Side-chain variants of a minibinder against a Rhodococcus exonuclease domain-containing protein

Target, an exonuclease domain-containing protein from Rhodococcus: MLKLANSGGAGSTQAWAQQMLEPGIACILDCETTDLDGAIIELAIIDAATGNTLFDSLIDPGGIAIAPEAARVHGIEASDLLGAPMWPEIFPEIAEITASRITLAYNAPFDQGRIIAECHRYGLNPDRLGIAEQWQCVMARRSQTLGITDHLKLAGGHRAHSDVTAAHQILREIARHGIVLADRTLHLT

Starting binder: MKKISLEEAIEILKKAFEESGNKDKEVFNNLKMAYSNYYDRYKYFSEEELEDELKKFVKSFYPT

Modelled complex:
Amino acid sequence: MLKLANSGGAGSTQAWAQQMLEPGIACILDCETTDLDGAIIELAIIDAATGNTLFDSLIDPGGIAIAPEAARVHGIEASDLLGAPMWPEIFPEIAEITASRITLAYNAPFDQGRIIAECHRYGLNPDRLGIAEQWQCVMARRSQTLGITDHLKLAGGHRAHSDVTAAHQILREIARHGIVLADRTLHLT
Amino acid sequence: MKKISLEEAIEILKKAFEESGNKDKEVFNNLKMAYSNYYDRYKYFSEEELEDELKKFVKSFYPT
């Protein structure tokens, strides 16, 4: 039997991506952290329709050290965080920006989990960002579009703004080419 | 340095998840997805170091 991952699934993913790119529908968020389980030290948000920056800040982790494994990837050092706002100072703005939008992230379970943990650390309610249905995952949709079960790494600079920009390009490619791709796995981005 | 395979790392994550007392398979699938992009950062940890890190990672999703 040849019931392959086919046009029905790919078309649905393309329509999804086209909807996410409509004005006012979605934003794309990425954060950098001190460690896999650590504090957020950088967060960026762009408007999905325009690519315009809605938020971009370094964040003081409140005394939590940056693990060497993380620093090797994003290049953020403790000296870069001097004078940066702490999470409680900036979360109300992040909550406001995302309240009217679907929040996209390349790896949404990770970014949601870090935001929930950060809110808990400061006794804050994560509001709508604590609700799984408010998030959608670009990585999962990319895998669906390509007809693969594995997940691809984001090619980017490993800073929050460059990573939201790279995720935005993936979203735009899905919107443009979403019918693909089971037989083109070797031509991945 | 010997590296832990992704499959071995996922088994360590599964053990940490089961030891946390959570049984929700969808939560585990989300943790697995969240971790998969970070495997390369930690693949040269010892099994003991990775187990400790993944226990902390699992706990960070269930703040009390």

All structures and shifts in binding described here came from computation, not experiment.

Trial 1. Binder Tyr38, which lay against target Leu36 and Phe110, was changed to Gln, and binder Lys56, which touched target Asp37, to Leu. The variant was predicted to bind far worse than its parent, the best design so far, and could not be placed reliably. Losing an aromatic ring from a hydrophobic patch was a plausible cause, but the changes were not separated.

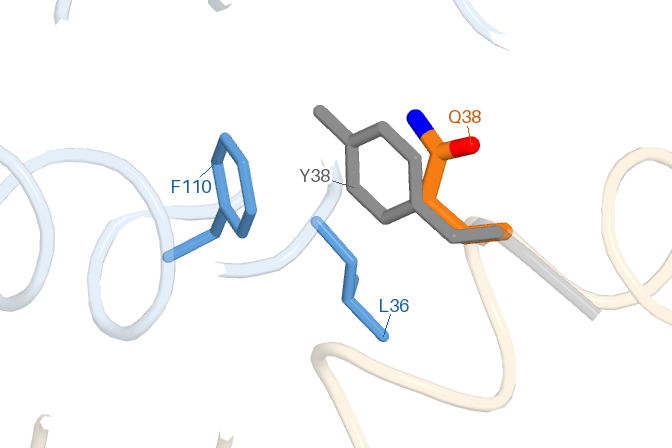
Tyr38 to Gln on the parent's pose, with the old side chain gray, the new one orange and target Leu36 and Phe110 blue. Dashes in these pictures mark polar contacts in a single prediction; the text goes by what most predictions agree on, which may be fewer bonds.

Trial 2. Binder Tyr42 to Leu replaced a residue that hydrogen-bonded to target Asp35 and the Leu36 backbone while resting against Leu36 and Glu69. It scored far below the parent. No dependable binding mode emerged, perhaps because leucine has neither the reach nor the hydroxyl of tyrosine.

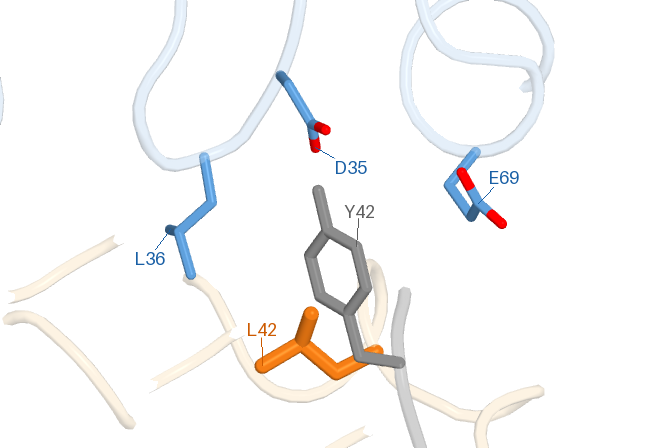
Tyr42 to Leu on the parent's pose, with target Asp35, Leu36 and Glu69.

Trial 3. Binder Ala34 to Leu was combined with Asn37 to Phe. The alanine had touched target Pro109 and Phe110, its backbone hydrogen-bonded to Asn107, and the asparagine had touched target Met139. Predicted binding was far worse, and the arrangement of the complex was uncertain. The extra bulk may have held the binder's second helix away from the target.

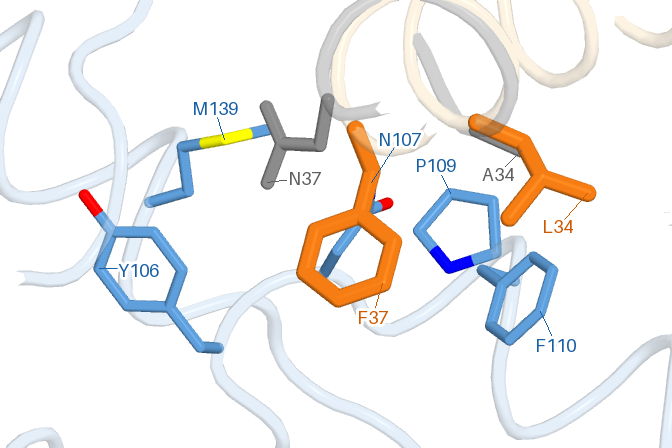
Ala34 to Leu and Asn37 to Phe on the parent's pose, with target Asn107, Pro109, Phe110 and Met139.

Trial 4. Binder Ala34 to Leu was made alone, at the site facing target Asn107, Pro109 and Phe110. This variant scored below the parent. The binder took a different pose, in which the leucine met target Pro109 and Gln112 and the backbone bond to Asn107 was absent. A small side chain probably allowed the close approach that bond required. The steeper drop in trial 3 suggested that Phe37 had added a cost there.

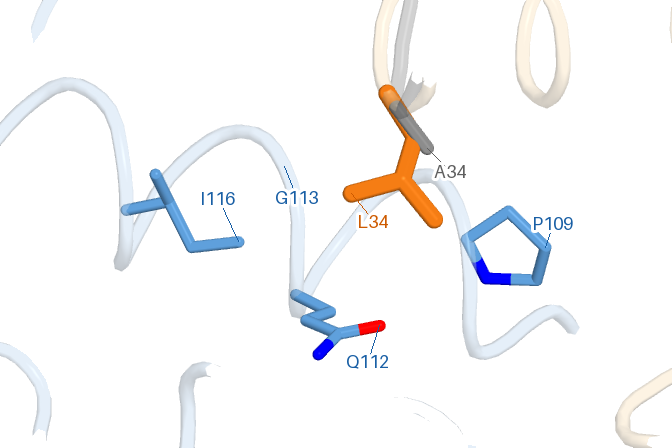
Ala34 to Leu, with the parent overlaid on the new pose beside target Pro109, Gln112, Gly113 and Ile116.

Trial 5. Binder Asn37, in contact with target Met139, was changed to Arg. The result was predicted to bind far worse. Its position on the target was unresolved, but a long, positive side chain may have been ill suited to a site near target Met139 and Lys153.

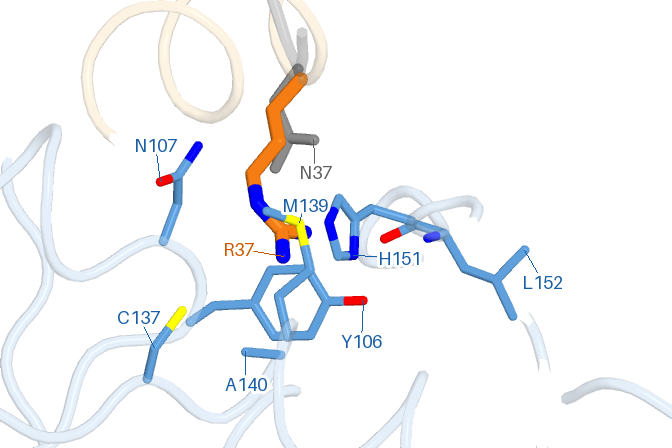
Asn37 to Arg on the parent's pose, with target Tyr106, Met139 and His151.

Trial 6. Binder Asn37 to Tyr, beside target Met139, was paired with Asp52 to Lys, at a third-helix position with no persistent target contact. The pair scored above the parent and was carried forward. Tyr37 lay against target Tyr106, Met139 and Lys153, hydrogen-bonded to the Leu154 backbone and bonded to Lys153 through its own backbone. Binder Lys52 found no steady partner, and Met33 lost its backbone bond to target Asn107. The contacts pointed to the tyrosine's wider reach, although this trial alone could not assign the gain.

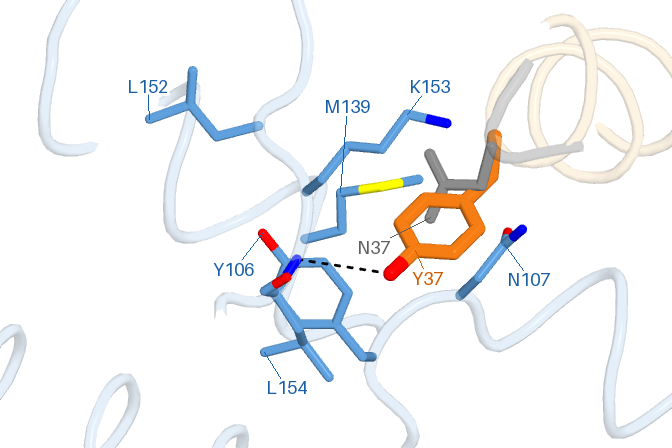
Asn37 to Tyr, with target Tyr106, Met139, Lys153 and Leu154.

Trial 7. The binder changes were Tyr37 to Gly and Tyr42 to Phe. The first tyrosine had engaged target Tyr106, Met139, Lys153 and Leu154, and the second target Asp35, Leu36 and Glu69. The variant fell far below the parent, with no trustworthy placement. Removing the side chain at 37, loosening the helix with glycine or losing the hydroxyl that bonded to target Asp35 could each have contributed.

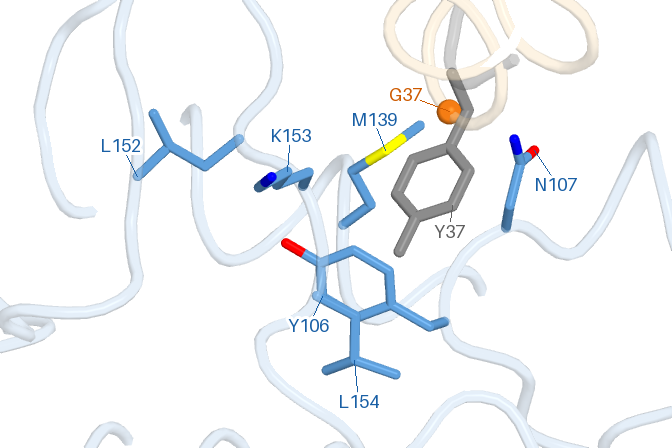
Tyr37 to Gly, with target Tyr106, Met139, Lys153 and Leu154.

Trial 8. Binder Tyr37, set among target Tyr106, Met139 and Lys153, was changed to Trp, and binder Phe61, against target Pro109 and Gly113, to Gln. Binding was predicted to be far worse, and no new contacts could be assigned. Tryptophan may have fitted the tyrosine's site poorly, or glutamine may have weakened a nonpolar contact.

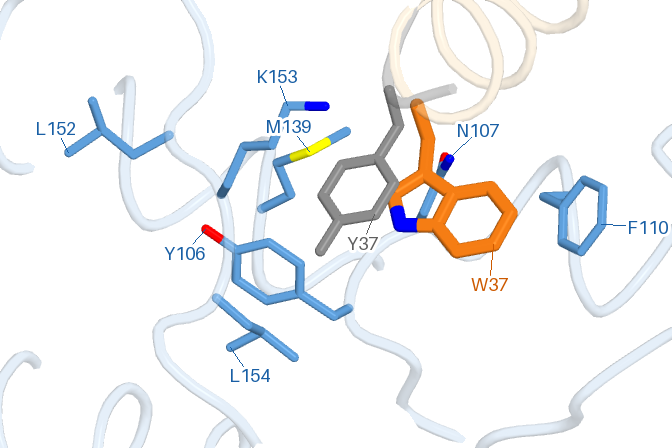
Tyr37 to Trp on the parent's pose, with target Tyr106, Phe110, Met139 and Lys153.

Trial 9. Binder Phe17 to Tyr added a hydroxyl to a first-helix residue that made no lasting contact with the target. The variant was predicted to bind better and became the parent. Tyr17 also stayed off the interface, while binder Met33 gained a contact with target Ala140. The contacts did not clearly explain the gain, which may have arisen indirectly through the binder's fold.

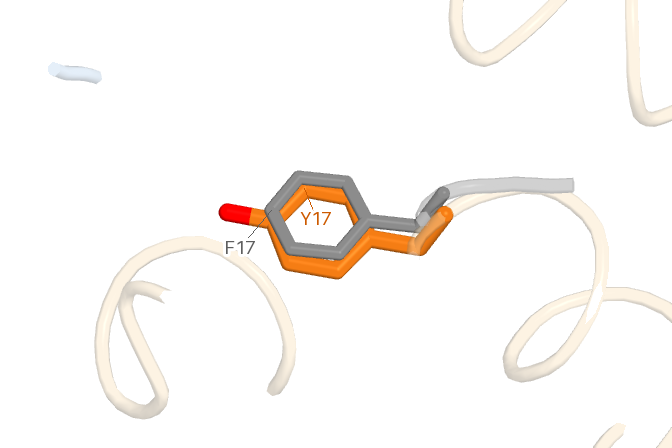
Phe17 to Tyr, with no target residue near enough to be drawn.

Trial 10. Binder Tyr37 to Asn restored the starting residue, removing a ring that touched target Tyr106, Met139 and Lys153 and a hydroxyl bonded to the Leu154 backbone. The reversion scored below the parent. Asparagine reached only target Met139, although binder Met33 recovered its backbone bond to target Asn107. Because binder Lys52 was still present, this comparison supported a benefit from the tyrosine itself.

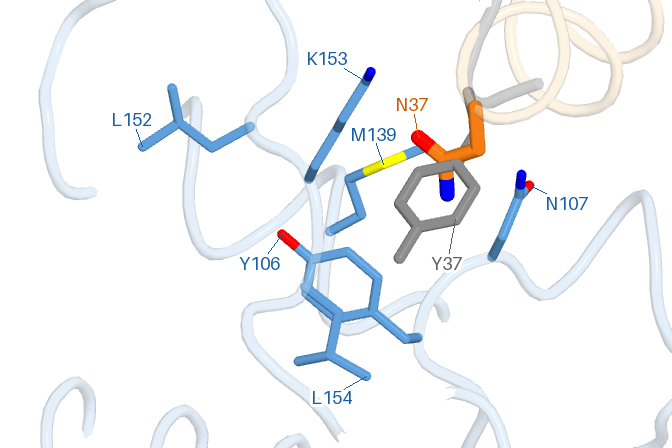
Tyr37 to Asn, with target Tyr106, Met139, Lys153 and Leu154.

Trial 11. Binder Glu26, which only grazed target Lys3, was changed to Lys. The charge reversal was predicted to bind far worse and gave no well-defined complex. Repulsion from target Lys3 was possible, but so marginal a contact hardly accounted for the size of the loss.

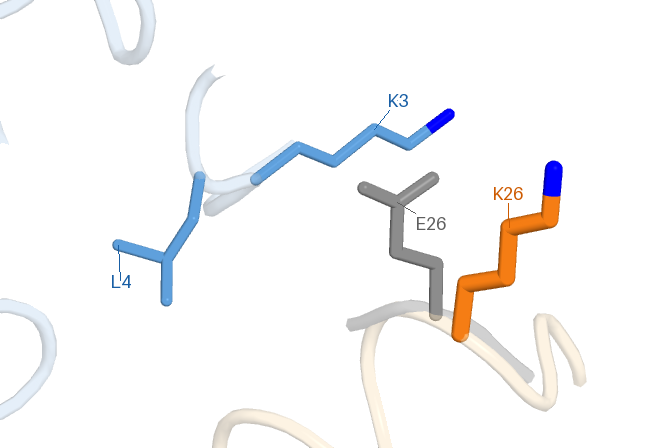
Glu26 to Lys on the parent's pose, with target Lys3 and Leu4.

Trial 12. Binder Tyr37 to Thr altered the residue spanning target Tyr106, Met139, Lys153 and Leu154. It scored far below the parent, and its docking was uncertain. Threonine was presumably too short to replace those contacts. Its branching near the backbone, which suits helices poorly, might explain why it fared worse than asparagine.

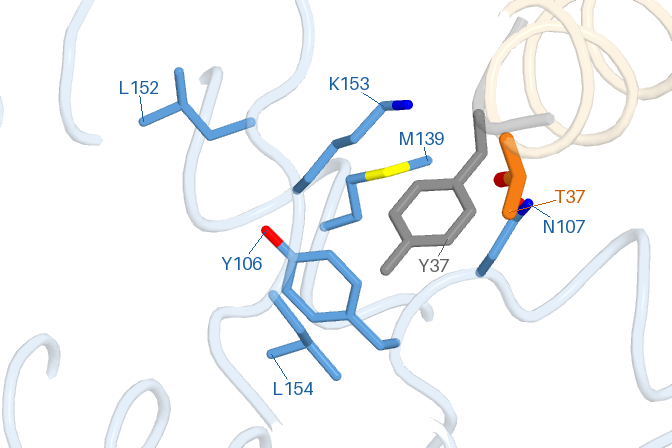
Tyr37 to Thr on the parent's pose, with target Tyr106, Met139, Lys153 and Leu154.

Trial 13. Binder Asn30 to Gln lengthened a side chain that hydrogen-bonded to the backbone of target Leu2 and touched Leu4 and Pro109. Predicted binding improved, and the change was kept. Gln30 still touched target Leu4 and Pro109 but now bonded to the backbones of Leu4 and Ala5. The extra methylene probably positioned the amide better along the target's N-terminal loop. The gain came even though binder Met33 lost contact with target Cys137 and Ala140, and binder Ala34 with target Pro109.

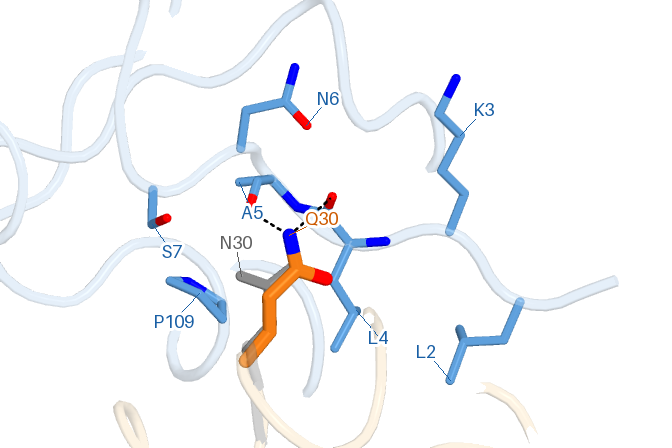
Asn30 to Gln, with target Leu2, Leu4, Ala5 and Pro109.

Trial 14. Binder Tyr42, hydrogen-bonded to target Asp35 and lying against Leu36 and Glu69, was changed to Met. The variant scored far below the parent. Methionine retained only target Leu36. Binder Ala34 regained target Pro109, but binder Gln30 lost its bonds to the target backbone and Val27 parted from target Leu2. As with leucine in trial 2, hydrophobicity alone seemed unable to replace a ring bearing a hydroxyl.

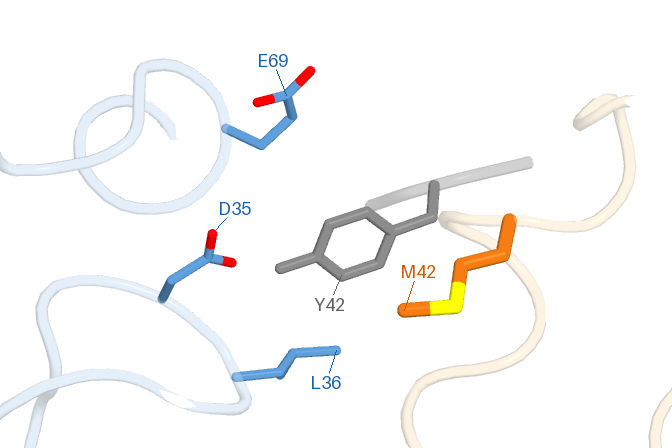
Tyr42 to Met, with target Asp35, Leu36 and Glu69.

Trial 15. Binder Pro63, a loop residue resting on target His120, was changed to Leu. Far worse binding was predicted, with no settled pose. Proline's rigidity may have held the binder's tail in place, including the backbone bond from binder Thr64 to target His120.

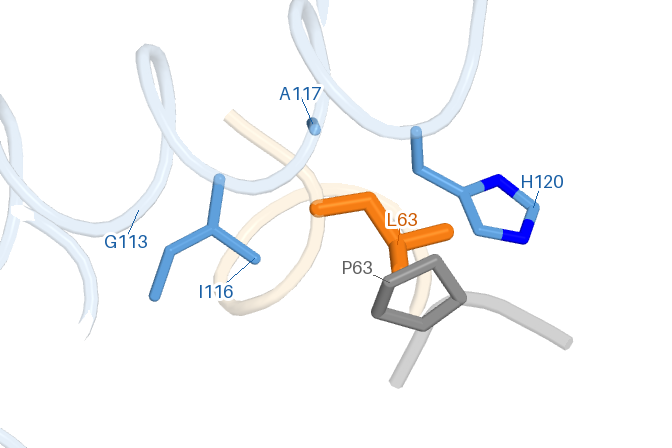
Pro63 to Leu on the parent's pose, with target Ile116, Ala117 and His120.

Trial 16. Binder Met33 to Asn accompanied Arg41 to Ala. The methionine had touched target Ser7, Pro109, Met139 and His151, and the arginine target Glu69 and Val73. Together the changes scored far below the parent and left the binder's placement in doubt. Both shortened a long side chain and probably reduced the buried surface, but their shares were unknown.

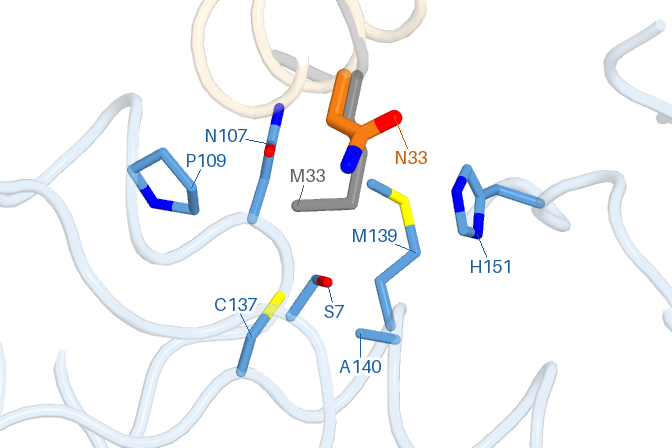
Met33 to Asn on the parent's pose, with target Ser7, Pro109, Met139 and His151.

Trial 17. Binder Ala34 to Gln was made with Phe61 to Tyr. The alanine had touched target Phe110 and bonded through its backbone to Asn107, while the phenylalanine had met target Leu4 and Gly113. The variant was predicted to bind far worse. Gln34 touched target Pro109 and Phe110 and bonded to the Pro109 backbone, with the Asn107 bond gone. Tyr61 added target Leu2 and Arg114, hydrogen-bonding to the latter. Elsewhere, binder Gln30 lost its bond to target Leu4, and binder Tyr35 and Arg41 lost target Leu36 and Glu69, respectively. Crowding at position 34 would agree with trial 4, though a cost from Tyr61 was not excluded.

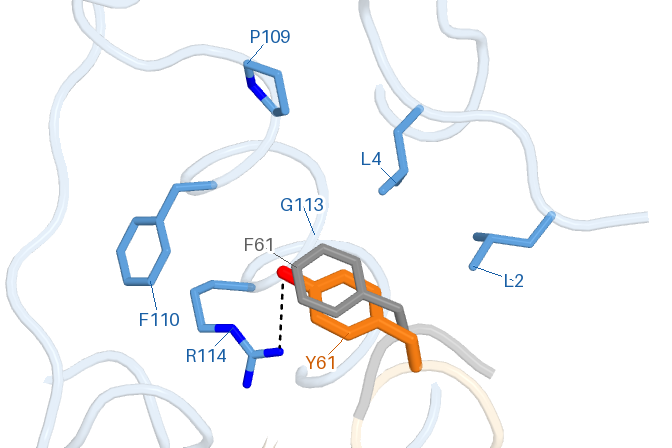
Phe61 to Tyr, with target Leu2, Leu4, Gly113 and Arg114.

The best design was that of trial 13, which carried Phe17 to Tyr, Asn30 to Gln, Asn37 to Tyr and Asp52 to Lys. It was predicted to bind far better than the start, with a confidently modelled interface.

Final binder: MKKISLEEAIEILKKAYEESGNKDKEVFNQLKMAYSYYYDRYKYFSEEELEKELKKFVKSFYPT

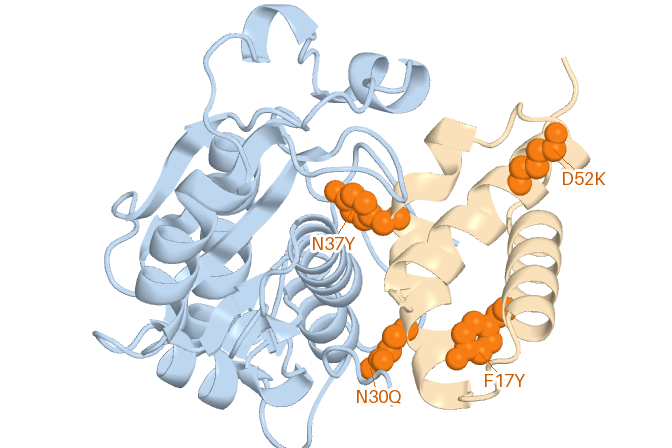
The final complex, with the target pale blue, the binder pale orange and side chains that differ from the start as orange spheres.

The predictions favored an interface built on the binder's second helix: Gln30 to bond with the target's N-terminal backbone, a small Ala34 close to target Asn107, and tyrosines at 37 and 42, whose rings made contact while their hydroxyls reached the target's Leu154 backbone and Asp35. They also favored the binder's Tyr17, acidic Glu26 and rigid Pro63, for less certain reasons. The long Met33 and Arg41 and the aromatic Tyr38 and Phe61 of the binder covered further target surface, but were varied only alongside other changes. The predictions argued against added bulk at binder position 34, short or positive side chains at 37, nonaromatic ones at 42, lysine at 26 and leucine at 63.